The target is a RelE/ParE family toxin from a type II toxin-antitoxin system of Mucilaginibacter.

Target sequence: MSFEFRTIPNFDRELKKLAKKYPSIKQDVSELAKSLIENPFQGESLSKNCFKVRMKITSKMAGKSGGSRVITCVKVLKERITLVSIYDKSDMENISDNFLDQVLADNGLIYTSL

Starting antibody Fv, with heavy and light chains each numbered sequentially: VH: QVQLVQSGAEVKKPGESVKVSCKASGYTFTSYQIHWVRQAPGQGLEWMGWIDSKLDLDQYNEKFKGRVTITADKSTSTAYMELSSLRSEDTAVYYCARKDVPLYYWGQGTTVTVSS VL: DIQMTQSPSSLSASVGDRVTITCKASQNIGNFLAWYQQKPGKAPKLLISSYSALVSGVPSRFSGSGSGTDFTLTISSLQPEDFATYFCQQRYSQSLTFGQGTKVEIK

All structures and binding effects here are computed rather than measured, and may be mistaken.

Q: What does heavy Leu55→Trp, in CDR-H2, do to the starting design?

A: It is predicted to weaken binding. Leucine lies against target Phe5 and Leu83, and its backbone hydrogen-bonds to target Ser30. With tryptophan the complex cannot be modelled reliably, perhaps because the ring is too bulky. The start remains the working design.

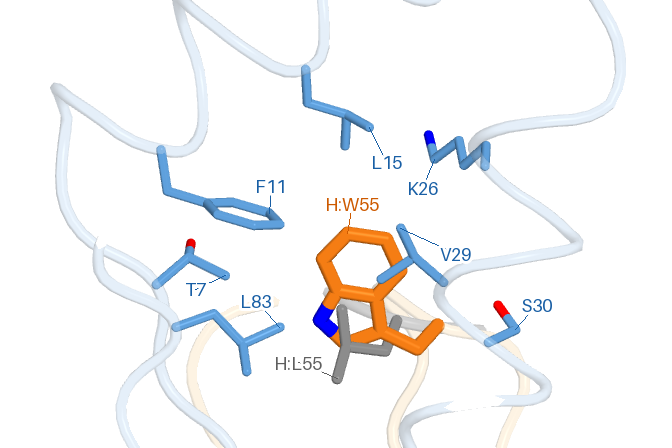
Heavy Leu55→Trp near target Thr7, Val29, Ser30 and Leu83, with the old side chain gray, the new one orange and the target's residues blue. Here and below, any dashes link polar atoms that lie close in one sampled model; the text counts only contacts that most of the models share.

Q: What about light Tyr92→Thr, in CDR-L3?

A: It is predicted to be harmless but no help, and is dropped. Both residues form a backbone-to-backbone hydrogen bond with target Met1, which needs no particular side chain.

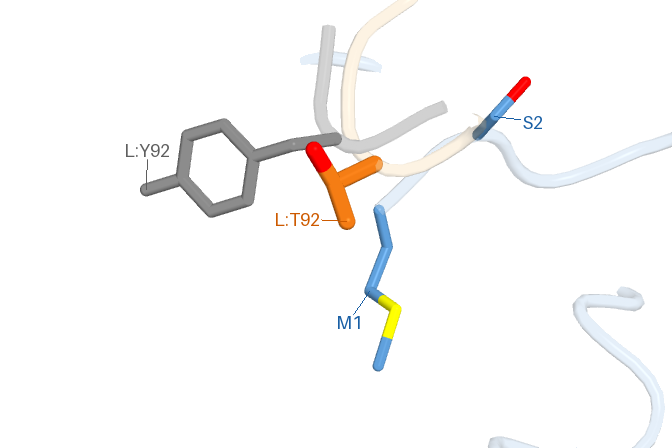
Light Tyr92→Thr beside target Met1 and Ser2.

Q: How does light Gln94→Glu, in the same loop, fare?

A: The variant is less likely to bind, by the model, and is discarded. Glutamine hydrogen-bonds to the backbone of target Met1 and rests on target Ile37. Glutamate has a similar shape but is charged and cannot donate a hydrogen bond, which may be why no dependable pose emerges.

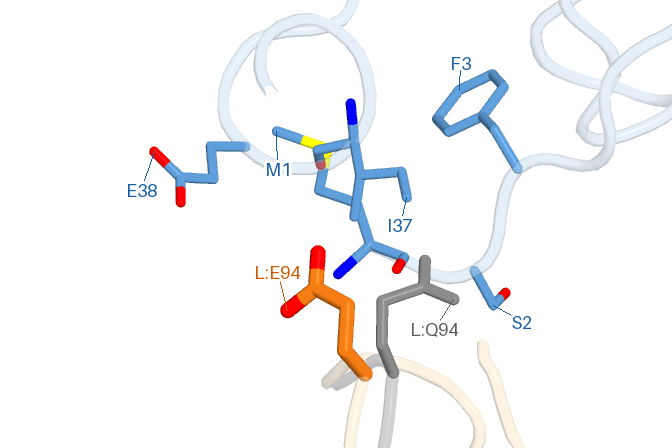
Light Gln94→Glu near target Met1, Ile37 and Glu38.

Q: And light Gln94→Phe?

A: This is a poorer predicted binder, so glutamine stays. The placement is again uncertain. Phenylalanine might cover target Ile37, but like glutamate it lacks the amide, which suggests that glutamine's hydrogen bonding matters.

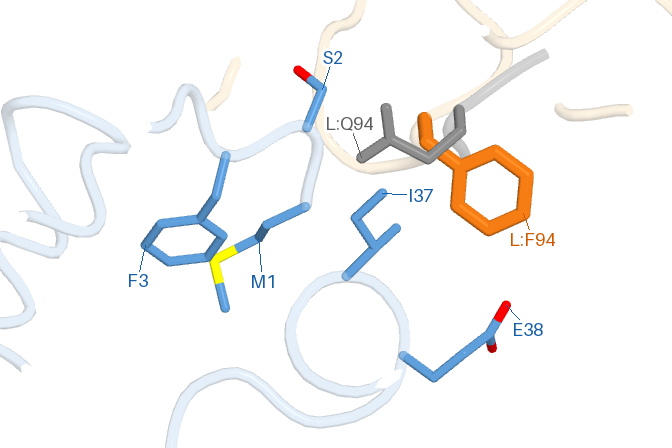
Light Gln94→Phe near target Met1, Phe3 and Ile37.

Q: What follows from heavy Lys99→Arg, in CDR-H3?

A: It is expected to enhance affinity, and joins the working design. Arginine preserves lysine's hydrogen bonds to target Ser2 and its packing on target Glu4. It adds packing on Ser2 and a salt bridge to target Glu79. Its longer reach and broad charged tip probably suit this acidic patch.

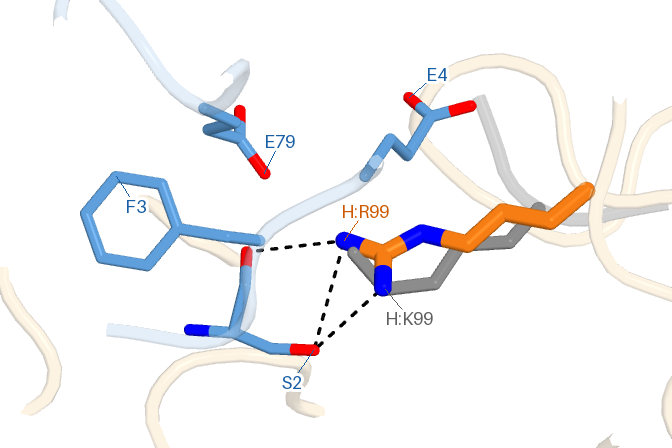
Heavy Lys99→Arg among target Ser2, Phe3, Glu4 and Glu79.

Q: The next step is heavy Leu55→Glu. What happens?

A: Binding is predicted to weaken sharply, and leucine is retained. No trustworthy pose is found. A carboxylate would plausibly be costly to bury where leucine meets the hydrophobic target residues Phe5 and Leu83.

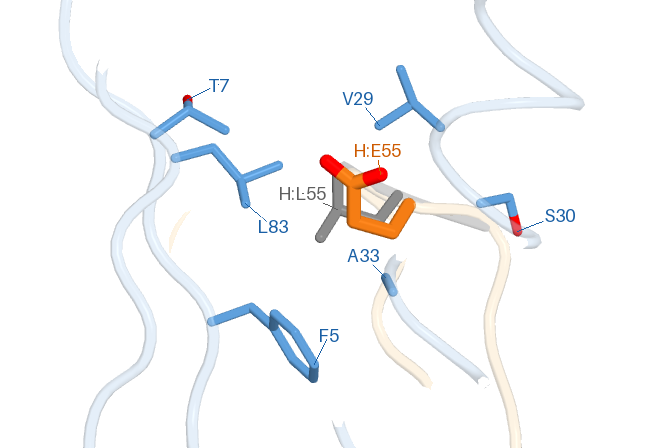
Heavy Leu55→Glu, laid onto the earlier design's pose, near target Phe5, Ser30 and Leu83.

Q: What is the effect of heavy Val101→Gly, in CDR-H3?

A: The result is a better predicted binder and becomes the working design. Both residues hydrogen-bond to target Glu4 through their backbone, so the contacts do not explain the gain. Glycine may let the loop settle with less strain.

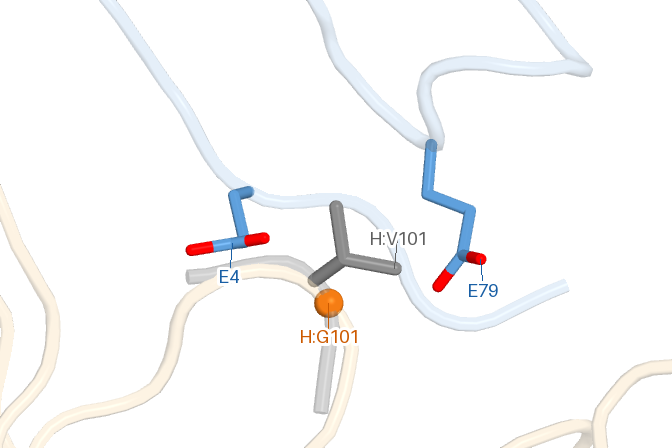
Heavy Val101→Gly near target Glu4 and Glu79.

Q: How do heavy Asp52→Tyr and Ser53→Asn in CDR-H2, with heavy Tyr104→Phe in CDR-H3, perform together?

A: They are predicted to be helpful, and all three are carried forward. Asp52 only grazes target Phe5, whereas tyrosine stacks against it and hydrogen-bonds to the backbone of target Thr7 on the same strand. Positions 53 and 104 make no lasting target contact before or after.

Elsewhere, heavy Gln33, Leu55 and Pro102 gain packing on target Glu4, Thr7 and Lys78, respectively. Heavy Arg99 loses a salt bridge to target Glu4, and light Phe32 leaves target Glu79. The new ring is a plausible contributor, but no mutation can be credited alone.

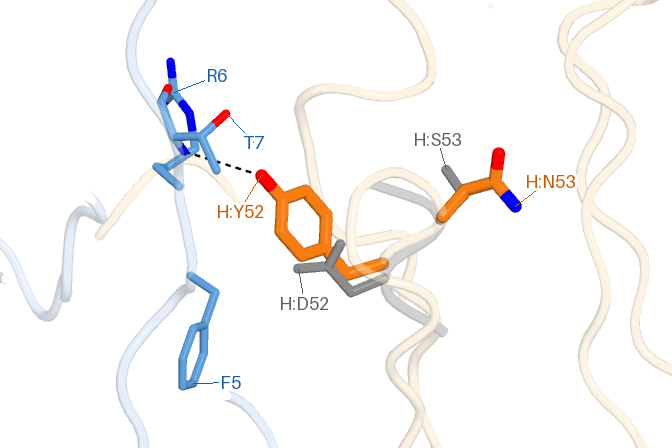
Heavy Asp52→Tyr and Ser53→Asn beside target Phe5, Arg6 and Thr7.

Q: What comes of combining heavy Tyr32→Glu in CDR-H1 with heavy Leu55→Thr and Pro102→Tyr?

A: The combination is expected to reduce affinity greatly and is rejected. Glu32 hardly reaches target Arg6, on which tyrosine packs. Thr55 loses leucine's contacts with target Thr7 and Ser30.

In CDR-H3, Tyr102 preserves proline's packing on target Lys78 and Glu79 and adds a backbone hydrogen bond to Lys78. Heavy Arg99 also picks up target Phe3, and light Tyr51 meets target Leu77. The losses at 55 fit that position's earlier sensitivity, though the cause is not isolated.

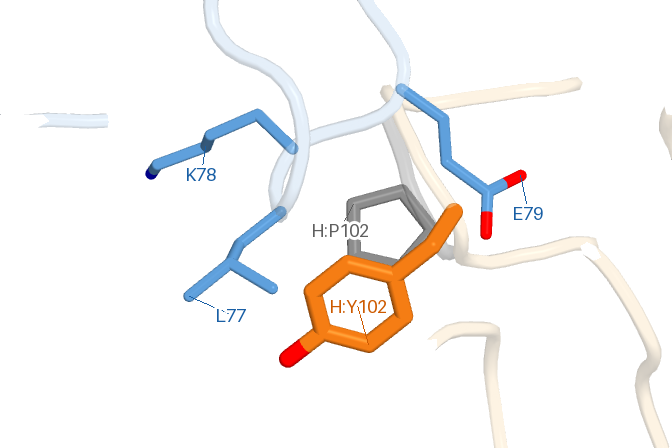
Heavy Pro102→Tyr beside target Leu77, Lys78 and Glu79.

Q: What does heavy Leu103→Ile, in CDR-H3, do?

A: Predicted binding is about the same, so leucine stays. Neither isomer holds a target contact. Heavy Tyr52 loses its hydrogen bond to target Thr7, at no evident cost.

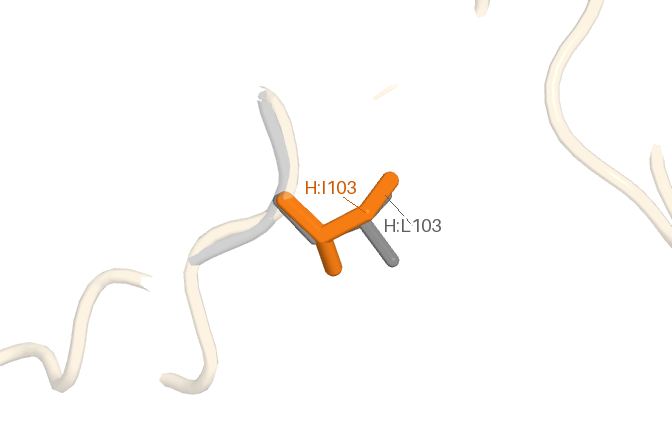
Heavy Leu103→Ile, with no target residue close enough to draw.

Q: How does heavy Tyr52→Phe compare?

A: It is predicted to be neutral and is not adopted. The ring still sits on target Phe5, while the hydrogen bond to the target Thr7 backbone goes with the hydroxyl. Aromatic packing thus seems to matter more than that bond.

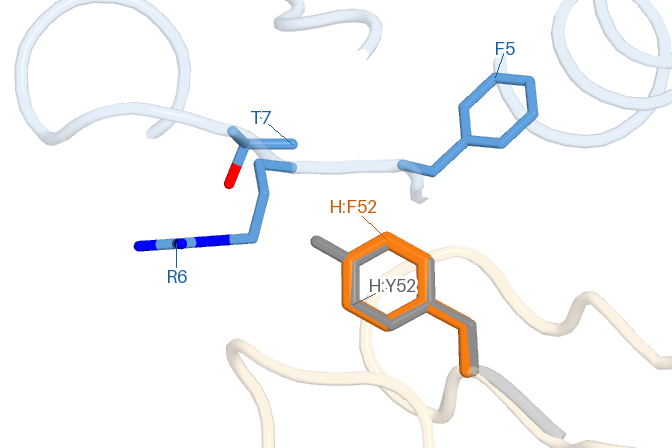
Heavy Tyr52→Phe beside target Phe5, Arg6 and Thr7.

Q: What about heavy Asp56→Tyr, in CDR-H2?

A: The variant is about as likely to bind, by the model, and aspartate remains. Either residue merely brushes Ser30 on a target helix, so the ring apparently finds little to engage.

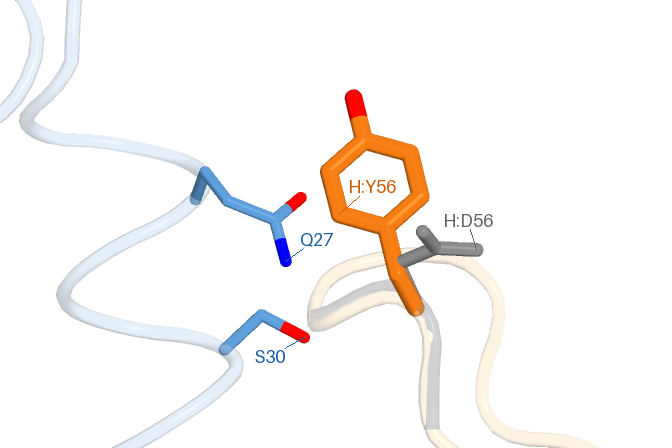
Heavy Asp56→Tyr near target Gln27 and Ser30.

Q: What happens with heavy Leu55→Lys?

A: It is predicted to be very harmful and is discarded. Lysine still lies on target Thr7 and forms a salt bridge with target Asp12, but the backbone bond to target Ser30 disappears. Heavy Ser31 and light Phe32 lose target Arg6 and Val76, respectively, while heavy Tyr52 gains packing on Arg6 and heavy Lys54 bonds to the Thr7 backbone. Taken with tryptophan, glutamate and threonine, this suggests a site fitted to leucine's size and nonpolar character.

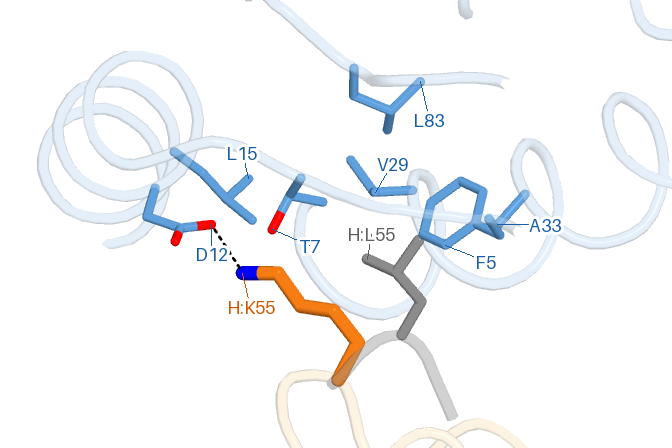
Heavy Leu55→Lys among target Phe5, Thr7, Asp12 and Leu83.

Q: How does heavy Arg99→Tyr turn out?

A: It gives a far poorer predicted binder, so arginine stays. Tyrosine still packs on target Glu4, but the Ser2 hydrogen bonds vanish and the Glu79 salt bridge becomes a hydrogen bond. Heavy Ser31 loses target Arg6, and heavy Tyr52 and Leu55 lose target Thr7, although Tyr52 now bonds to the target Phe5 backbone. A rigid, neutral ring seems unable to replace a flexible cation here.

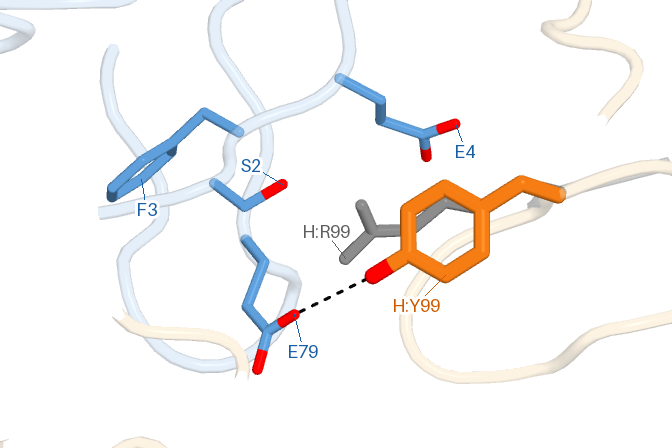
Heavy Arg99→Tyr among target Ser2, Glu4 and Glu79.

Q: What is the joint effect of heavy Asp100→His in CDR-H3 and light Arg91→Ile and Tyr92→Gln in CDR-L3?

A: The variant is much less likely to bind, by the model, and none of the three is kept. Asp100 forms salt bridges with target Arg6 and Arg80 despite the like charge of nearby target Glu4. Histidine only skims all three. Ile91 trades arginine's salt bridge to target Glu79 for packing.

Light positions 91 and 92 retain their backbone bonds to target Ser2 and Met1, but heavy Pro102 and light Phe32 lose target Lys78 and Val76, respectively. Lost charge pairing is a likely cause, though blame cannot be apportioned.

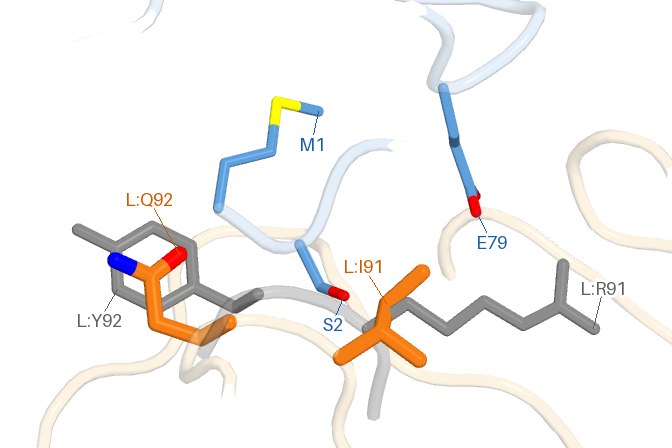
Light Arg91→Ile and Tyr92→Gln near target Met1, Ser2 and Glu79.

Q: What does light Arg91→Ser do on its own?

A: It is expected to reduce affinity, and arginine is retained. Serine hydrogen-bonds to target Glu79, but the salt bridge and the backbone bond to target Ser2 are gone. Light Tyr92 and Gln94 also lose hydrogen bonds to the backbone of target Met1 and Ile37, respectively. As with isoleucine, removing the positive charge opposite Glu79 appears costly.

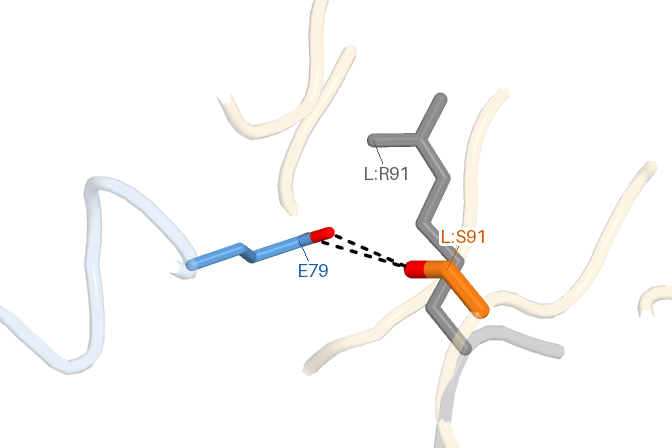
Light Arg91→Ser beside target Glu79.

Q: And heavy Tyr32→Leu?

A: This mutation is predicted to strengthen binding and enters the working design. Tyrosine's packing on target Arg6 is lost, with no steady contact from leucine in its place. Heavy Ser31 also loses its backbone bond to Arg6, while heavy Arg99 gains packing on target Phe3. These contacts do not readily explain the improvement.

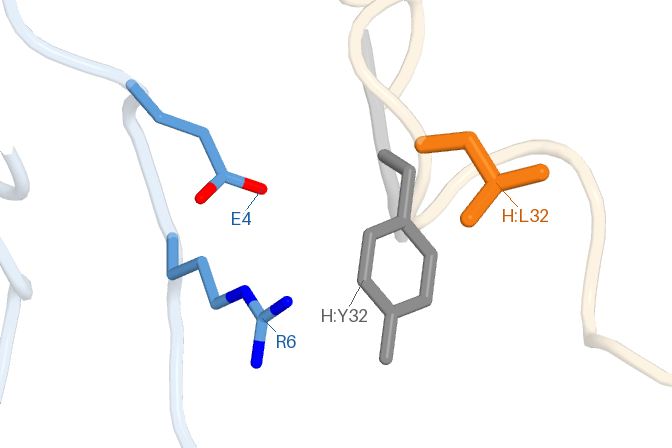
Heavy Tyr32→Leu near target Glu4 and Arg6.

Q: What does light Phe32→Met, in CDR-L1, change?

A: Expected affinity is essentially unchanged, and phenylalanine stays. Methionine still packs on target Met1 but loses target Val76, which suggests that the Val76 contact is dispensable.

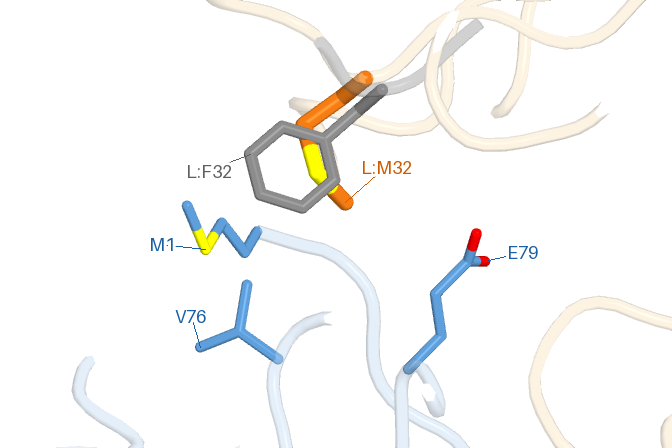
Light Phe32→Met near target Met1, Val76 and Glu79.

The best design overall carries heavy Tyr32→Leu, Asp52→Tyr, Ser53→Asn, Lys99→Arg, Val101→Gly and Tyr104→Phe, with the light chain unaltered. It is a far better predicted binder than the start, and its interface is modelled with confidence.

Final sequence: VH: QVQLVQSGAEVKKPGESVKVSCKASGYTFTSLQIHWVRQAPGQGLEWMGWIYNKLDLDQYNEKFKGRVTITADKSTSTAYMELSSLRSEDTAVYYCARRDGPLFYWGQGTTVTVSS VL: DIQMTQSPSSLSASVGDRVTITCKASQNIGNFLAWYQQKPGKAPKLLISSYSALVSGVPSRFSGSGSGTDFTLTISSLQPEDFATYFCQQRYSQSLTFGQGTKVEIK

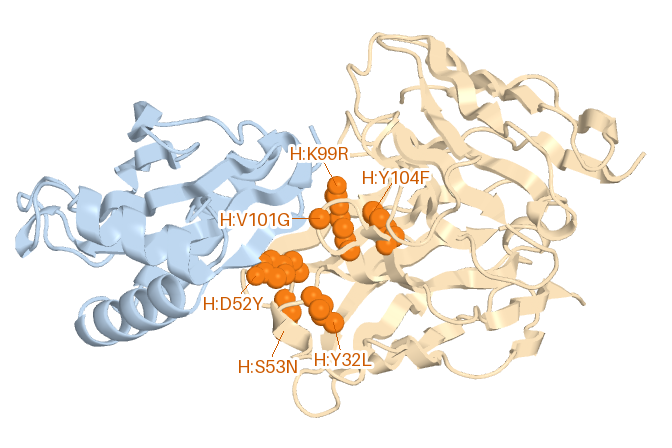
The whole final complex, with the target pale blue, the binder pale orange and the side chains that differ from the start as orange spheres.

The predictions favor a binder that grips the target's first seven residues and complements the charges around them. Arginines at heavy 99 and light 91 pair with target Glu79 and hydrogen-bond to target Ser2, while heavy Asp100 pairs with target Arg6 and Arg80. Light Gln94 supplies an amide for the target backbone at Met1 and Ile37. In CDR-H2, the model prefers an aromatic ring at heavy 52 against target Phe5, and leucine at heavy 55 beside target Thr7 and Ser30. It also prefers glycine at heavy 101 and leucine at heavy 32, for less clear reasons.

Heavy 56 and 103 and light 32 and 92 tolerate the single substitutions tried. The changes to avoid, by the model, are bulk or charge at heavy 55, glutamate or phenylalanine at light 94, and neutral replacements for either arginine facing target Glu79.